# Side-chain substitutions in a nanobody against a DUF503 protein

The starting design is a 116-residue nanobody modelled against the DUF503 domain-containing protein of Calditerrivibrio nitroreducens, where it spans a helix, a strand and neighboring loops. All structures and effects reported here are computed predictions, not measurements.

Target sequence: MLIGSLLLKMNIPAARTLKDKRSVINSLKAKLRNKFNVSVAEVGDKDFWQSAEIAIVVVGDESALIDSQLQEVIKFVENTRDAFIVDIQQEIF

Starting nanobody: EVQLQASGGGLVQAGGSLRLSCAASRSISSFLSQGWYRQAPGKQRELVASIKSSGSTNYPDSVKGRFAISRDNAENTVYLQMNSLKPEDTAVYYCNTLSASEGKFWGQGTQVTVSS

Predicted complex (target, then binder):
């Protein structure tokens, strides 16, 4: 059993309130769960209007397949118009 | 590994313009994005412009309409055109690029000072 983890630090430049940020982040989490077989949560910067940390986890049995899945997740998030990825940490164990 | 060199900072009067450059040591066309950040004394570093590999750009309200990010993939260089500069734009400006596999890489800062 292998676990792939992805920690994304996000910037939401158009957010003017925590509600604006939460709307963007909740929509992104729903889209990720709908498109990928992943677990996803906001894990940092919860009190910031324009910043969020999102954790994404997948399970598999081949590191190359997990890496491919994490890269597809990253590309999907990068295509989001309302948010920008500012840092990525990823790990497979 | 990529190294970034930011340049073009300086002293300018309010209402003036500056163009910052960020030269990369290798091709930046395969990275997810490039960005410009700034940090004023006693403040947190903030994003002022970013550009995705698709060409999509984003700006905070504080600089929207005044700043423009652009990229020249042939020259491996990212630019920040800063117009209608205000004293509150005074900061050290940093460029970065983001790799999906390797994370982010930062350039050294360049000082921009806007006098009233």
């Amino acid at each position: 059993m292998l676990i792939g983890s992805l920690l994304l630090k996000m910037n939401i430049p158009a957010a003017r309130t925590l509600k604006d940020k939460r709307s963007v982040i909740n929509s992104l989490k729903a889209k990720l769960r709908n498109k990928f077989n992943v677990s996803v949560a906001e894990v940092g910067d919860k009190d910031f209007w324009q910043s969020a940390e999102i954790a994404i986890v997948v399970v598999g049995d081949e590191s190359a397949l997990i890496d491919s899945q994490l890269q597809e997740v990253i590309k999907f998030v990068e295509n989001t118009r309302d948010a920008f990825i500012v840092d990525i940490q990823q790990e497979i164990f | 590994e990529v190294q970034l060199q930011a340049s073009g900072g300086g002293l300018v009067q309010a209402g003036g313009s500056l163009r910052l450059s960020c030269a990369a040591s290798r091709s930046i066309s395969s990275f997810l994005s490039q960005g410009w950040y700034r940090q004023a004394p006693g403040k947190q570093r903030e994003l002022v412009a970013s550009i995705k590999s698709s060409g999509s750009t984003n700006y905070p309200d504080s600089v929207k309409g005044r700043f423009a990010i652009s990229r020249d993939n042939a020259e491996n260089t990212v630019y920040l055109q800063m117009n209608s500069l205000k004293p509150e734009d005074t900061a050290v400006y940093y460029c970065n690029t983001l790799s999906a596999s390797e994370g982010k890489f930062w350039g050294q800062g360049t000082q921009v000072t806007v006098s009233s």

Residues are numbered sequentially along each chain, without an antibody numbering scheme. Binder L32 in CDR1 rests on target helix residues I74 and E78. In CDR2, K52 hydrogen-bonds to the target backbone at E78 and T80 and joins binder S50 and N58 around target F84, with N58 also reaching target P13. In CDR3, L98 lies against target strand residues I85 and V86, A100 against target I74, and K104 against target D87. Framework residue D61 forms a salt bridge with target R16.

Each variant is built on and compared with the reference, the best design up to that point.

## 1. L98Y+K104L

With L98Y+K104L in CDR3, predicted affinity falls. In the reference, both residues lie along the target strand, L98 on I85 and V86 and K104 on D87. The variant cannot be placed reliably, so its contacts are unknown. Tyrosine may be too bulky against the strand, but the removal of the lysine's charge could also contribute.

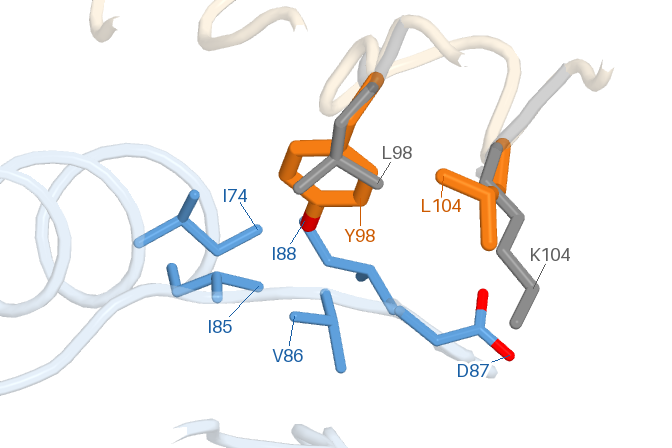
L98Y+K104L laid onto the earlier pose near target I85, V86 and D87, with old side chains gray, new ones orange and target residues blue. In every panel, a dashed line is a polar contact in that particular model; some don't hold up in repeat predictions, and the text doesn't count them.

## 2. S33P+S101G

The calculation disfavors S33P+S101G. Binder S33 in CDR1 only grazes target E78 and I85, as S101 in CDR3 grazes target Q90, and the variant's binding mode is uncertain. Proline restricts the backbone and glycine loosens it, so altered loop shape is one possible cause.

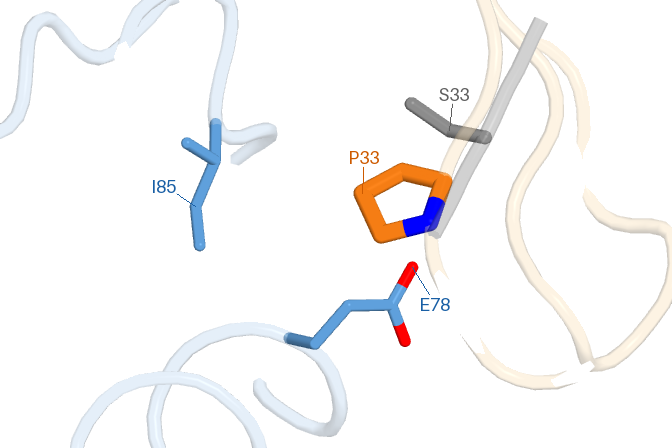
S33P with target E78 and I85.

## 3. N58Y+E102S

N58Y+E102S leaves predicted affinity about the same. Binder N58 sits against target P13 and F84, while E102 in CDR3 has no lasting contact. An aromatic ring could in principle suit those nonpolar neighbors, but the modelled placement is too doubtful to show whether it does. The reference is kept.

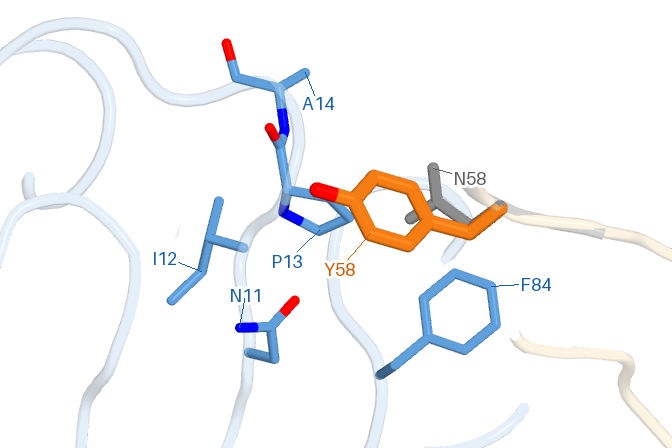
N58Y laid onto the earlier pose near target N11, P13 and F84.

## 4. K52L+S56D

The CDR2 pair K52L+S56D is predicted to impair binding. Leucine cannot replace the hydrogen bonds from binder K52 to the target backbone at E78 and T80, and aspartate adds a negative charge where S56 brushes target F84. Losing the lysine's bonds is a plausible cause, although no dependable model of the complex emerges.

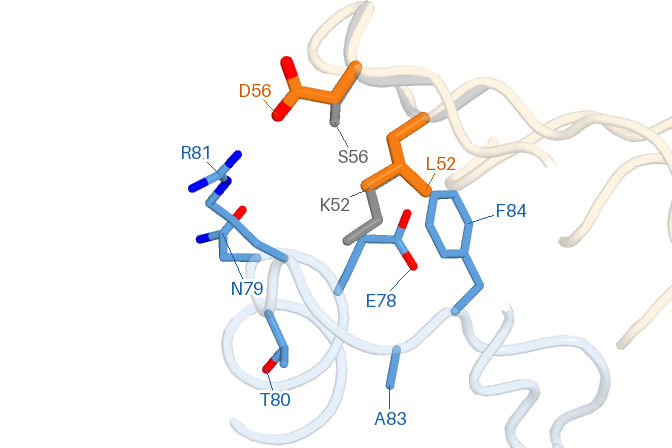
K52L+S56D laid onto the earlier pose near target E78, T80 and F84.

## 5. S33I+L98I

With S33I+L98I, the modelled interface deteriorates. Binder position 33, previously in marginal contact with target E78 and I85, becomes larger and nonpolar. Position 98 stays hydrophobic but now branches nearer the backbone, which might fit target I85 and V86 less well. The variant's position is unresolved, so this remains conjecture.

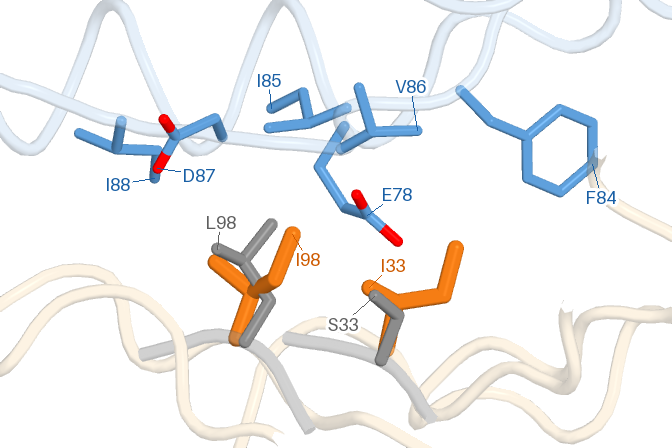
S33I+L98I with target E78 and strand residues F84 to I88.

## 6. S33G+T57I

Predicted affinity drops with S33G+T57I. Both original residues are peripheral, S33 near target E78 and I85 and T57 in CDR2 near target F84. Each substitution removes a hydroxyl, but the variant has no reliable placement and the contacts do not explain the decline.

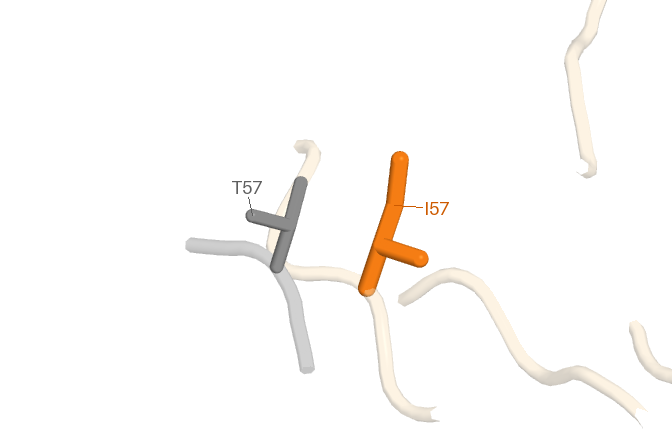
T57I, with no target residue close enough to be drawn.

## 7. K52H+G103N

K52H+G103N is disfavored by the calculation. Histidine is shorter than lysine and mostly uncharged, so it may fail to reach the target backbone at E78 and T80. Asparagine adds a side chain in CDR3 where G103 skims target D87. The arrangement of the complex is uncertain, and either substitution could be responsible.

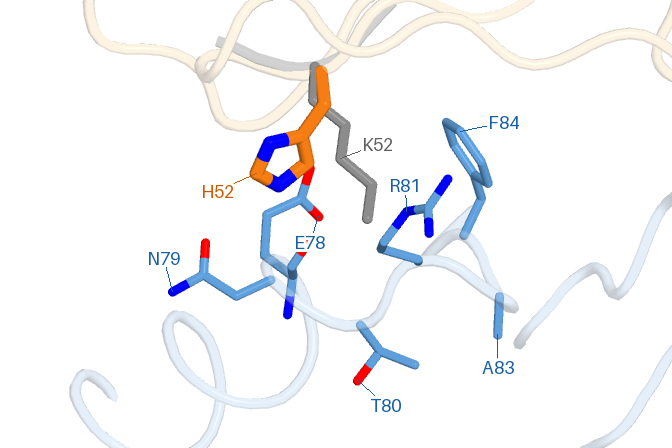
K52H laid onto the earlier pose near target E78, T80 and F84.

## 8. S56E+S101Y

S56E+S101Y is predicted to improve binding and becomes the reference. Binder E56 lies against target F84 and hydrogen-bonds to the backbone of target D82, despite the like charge of that residue. Y101 rests on Q71 of the target helix. Elsewhere, the backbone of binder A100 gains a hydrogen bond to target Q90, while binder S50 leaves target F84. Both serines made only glancing contact, so the gain probably comes from longer side chains reaching the surface.

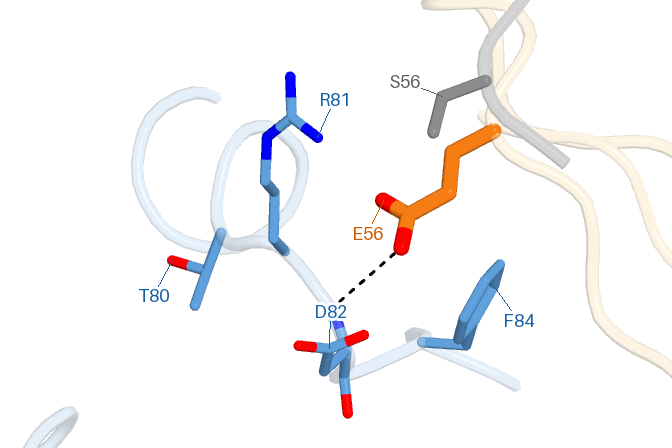
S56E with target T80, R81, D82 and F84.

## 9. T57Y+N58I

For T57Y+N58I in CDR2, the modelled interface deteriorates. Y57 makes little more of target F84 than threonine does. I58 stays against target P13 and F84 but cannot form the hydrogen bond to target N11 that N58 has in the current reference. Binder E56 loses its bond to the target D82 backbone, and binder K104 trades a salt bridge with target D87 for a bond to the target V86 backbone. The net loss of polar contacts may explain the result.

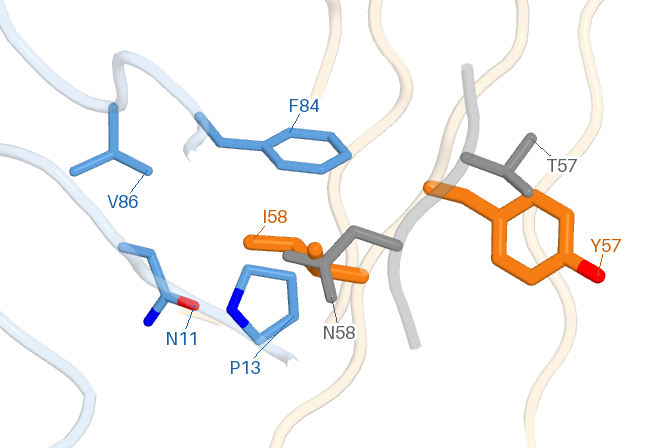
T57Y+N58I with target N11, P13, F84 and V86.

## 10. N58Q+K104L

Predicted affinity rises sharply with N58Q+K104L, and both substitutions are carried forward. Binder Q58, one methylene longer than asparagine, keeps the hydrogen bond to target N11 and the contacts with target P13 and F84. L104 gives up the salt bridge but still lies on target D87, which binder L98 now also contacts. Closer packing along the strand may outweigh the lost charge pair, though the contacts only partly explain so large a gain. K104L also appears in variant 1, which suggests that L98Y is the liability there.

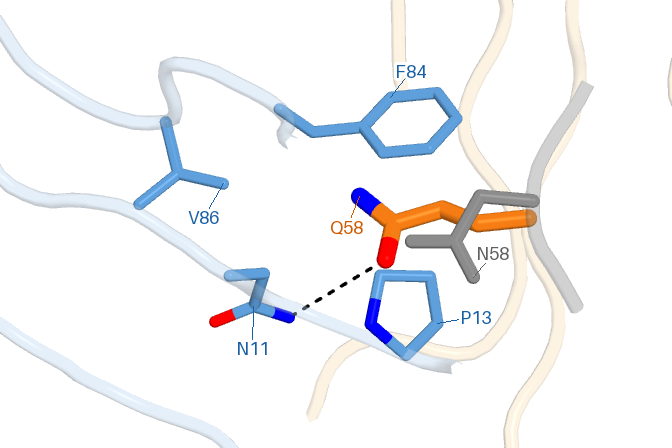
N58Q with target N11, P13, F84 and V86.

## 11. S33N+A100S

The calculation favors S33N+A100S, which becomes the reference. Binder N33 turns a marginal contact into a hydrogen bond to the backbone of target I85. S100 keeps alanine's contact with target I74 and its backbone bond to target Q90, and it now bonds to target Q71 through both side chain and backbone. These compact polar residues appear to add hydrogen bonds without disturbing the fit.

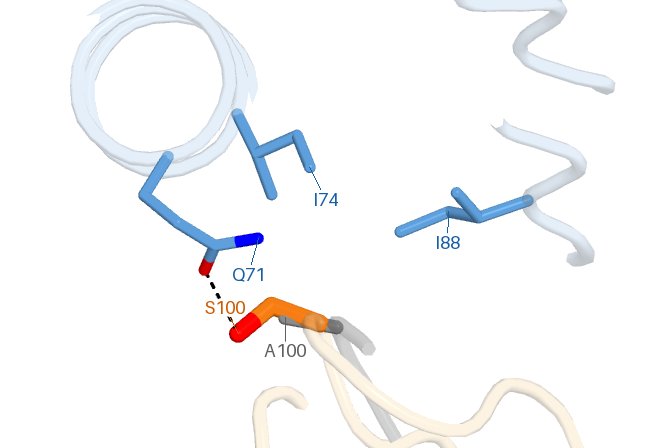
A100S with target Q71, I74 and I88.

## 12. S53R+L98F

S53R+L98F is predicted to impair binding severely. In the reference, binder L98 fits against target I85, D87 and I88, while S53 in CDR2 sits at the fringe of target E78. The variant has no trustworthy placement, so there is no evidence that arginine pairs with E78. As with tyrosine, a ring at position 98 may crowd the strand.

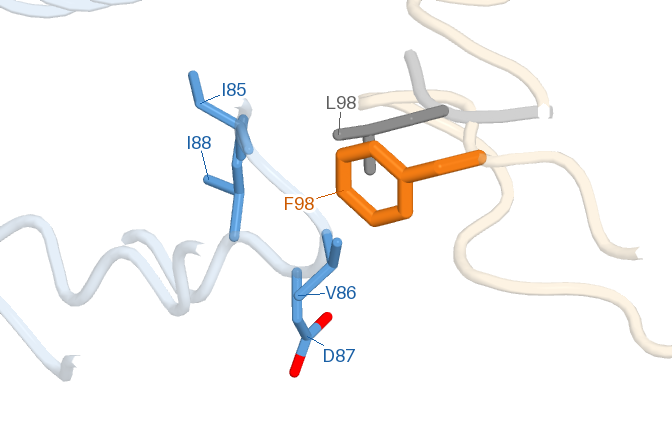
L98F with target I85, V86, D87 and I88.

## 13. S53K+E56T

With S53K+E56T, predicted affinity falls. Neither new residue holds a contact: K53 does not engage target E78, and T56 loses both the target D82 backbone and F84. Binder Q58 also lets go of target N11 and F84. New contacts from binder N33 to target E78 and F84, and from framework L47 to F84, apparently do not compensate. Threonine is probably too short to do the work of glutamate.

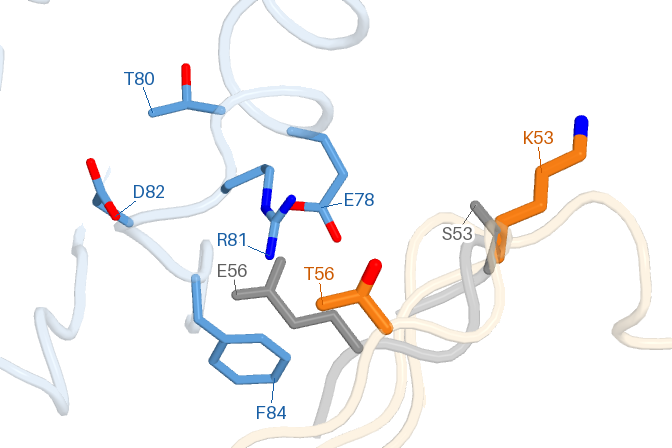
S53K+E56T with target E78, D82 and F84.

## 14. S53V+S100R

The modelled interface deteriorates markedly with S53V+S100R. Binder V53 is as peripheral to target E78 as serine. R100 lies across target Q71 and I74 and keeps the backbone bond to target Q90, but the hydrogen bonds to Q71 disappear, as does the one from binder Q58 to target N11. A long side chain against the helix may displace the binder, although S53V could share the blame.

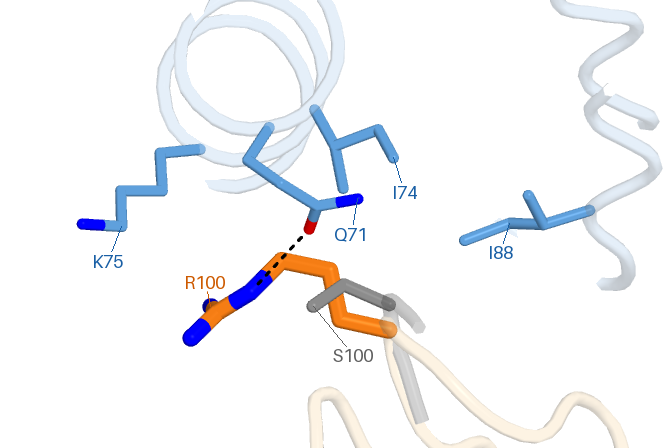
S100R with target Q71, I74, K75 and I88.

## 15. K52R+Q58Y

K52R+Q58Y is strongly disfavored by the calculation. Binder R52 retains lysine's hydrogen bonds to the target backbone at E78, T80 and A83, but no longer packs against E78 or F84. Y58 keeps target P13 and loses N11 and F84. Binder E56 disengages too, while binder N33 and S50 meet target F84 instead. The CDR2 fit around F84 thus seems disrupted. Tyrosine at 58 accompanies no net change in variant 3, on a different reference, so it cannot simply be assigned this loss.

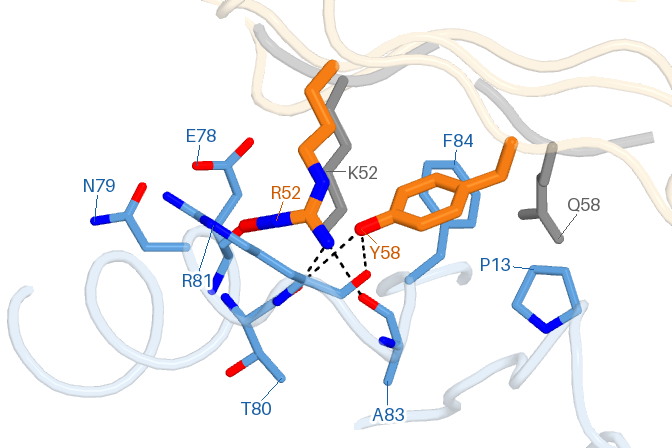
K52R+Q58Y with target P13, E78, T80, A83 and F84.

## 16. E56G+L98T

Predicted affinity falls steeply with E56G+L98T. Binder G56 has no side chain to reach target D82 or F84. T98 hydrogen-bonds to the target V86 backbone and still touches I88, but loses I85 and D87. Binder Q58 loses its bond to target N11, and the S100 backbone its bond to target Q71. New bonds from binder N33 to target E78 and binder Y101 to target D67 do not appear to offset the loss of packing at both substituted sites.

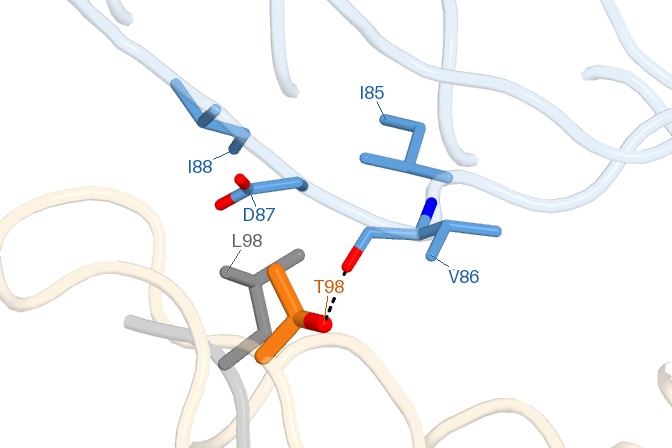
L98T with target I85, V86, D87 and I88.

## 17. N33Y+Y101R

N33Y+Y101R is predicted to impair binding substantially. Binder Y33 lies on target F84 and V86 but forfeits the hydrogen bond to the target I85 backbone. R101 stays on target Q71 and adds a salt bridge to target D67, and binder S53 bonds to target E78. However, the bonds from binder Q58 to target N11 and from the S100 backbone to target Q71 are lost. The bulk of Y33 may shift the binder enough to outweigh the new contacts.

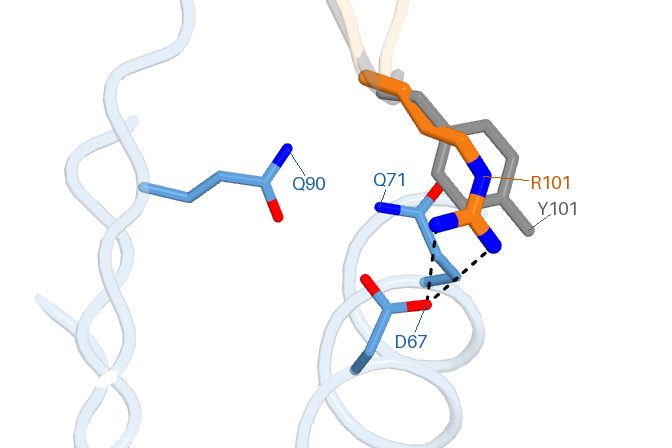
Y101R with target D67, Q71 and Q90.

## The resulting design

The best design overall is variant 11, which carries S33N+S56E+N58Q+A100S+S101Y+K104L. Its predicted affinity is far above that of the starting design, and its interface is modelled with confidence.

Final nanobody: EVQLQASGGGLVQAGGSLRLSCAASRSISSFLNQGWYRQAPGKQRELVASIKSSGETQYPDSVKGRFAISRDNAENTVYLQMNSLKPEDTAVYYCNTLSSYEGLFWGQGTQVTVSS

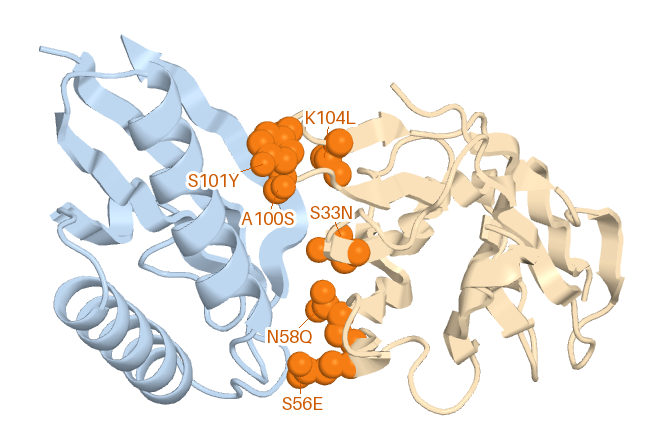
The final complex, with the target pale blue, the binder pale orange and side chains that differ from the start as orange spheres.

## What the predictions favor at this site

Because every variant changes a pair of residues, preferences at single positions are inferences.

Around target F84, the predictions favor long, flexible, polar side chains that both pack and hydrogen-bond. Binder K52 reaches the target backbone at E78, T80 and A83, E56 reaches the D82 backbone, and Q58 reaches N11. Framework D61 pairs with target R16 alongside them.

Along the target strand, they favor leucines at binder positions 98 and 104, and an asparagine at 33 that bonds to the I85 backbone. On the target helix, they favor a small hydrogen-bonding serine at binder position 100 and a tyrosine at 101 against Q71, with binder L32, never varied, covering I74 and E78.

The changes to avoid are those found only in disfavored variants: replacing K52 or L98 even with similar residues, shortening E56, placing bulky residues at 33 or 100, and altering the peripheral positions 53 and 57. Charge pairing alone is a poor guide, since the favored design gives up a salt bridge to target D87 and tolerates like charges between binder E56 and target D82 and between binder K64 and target R16.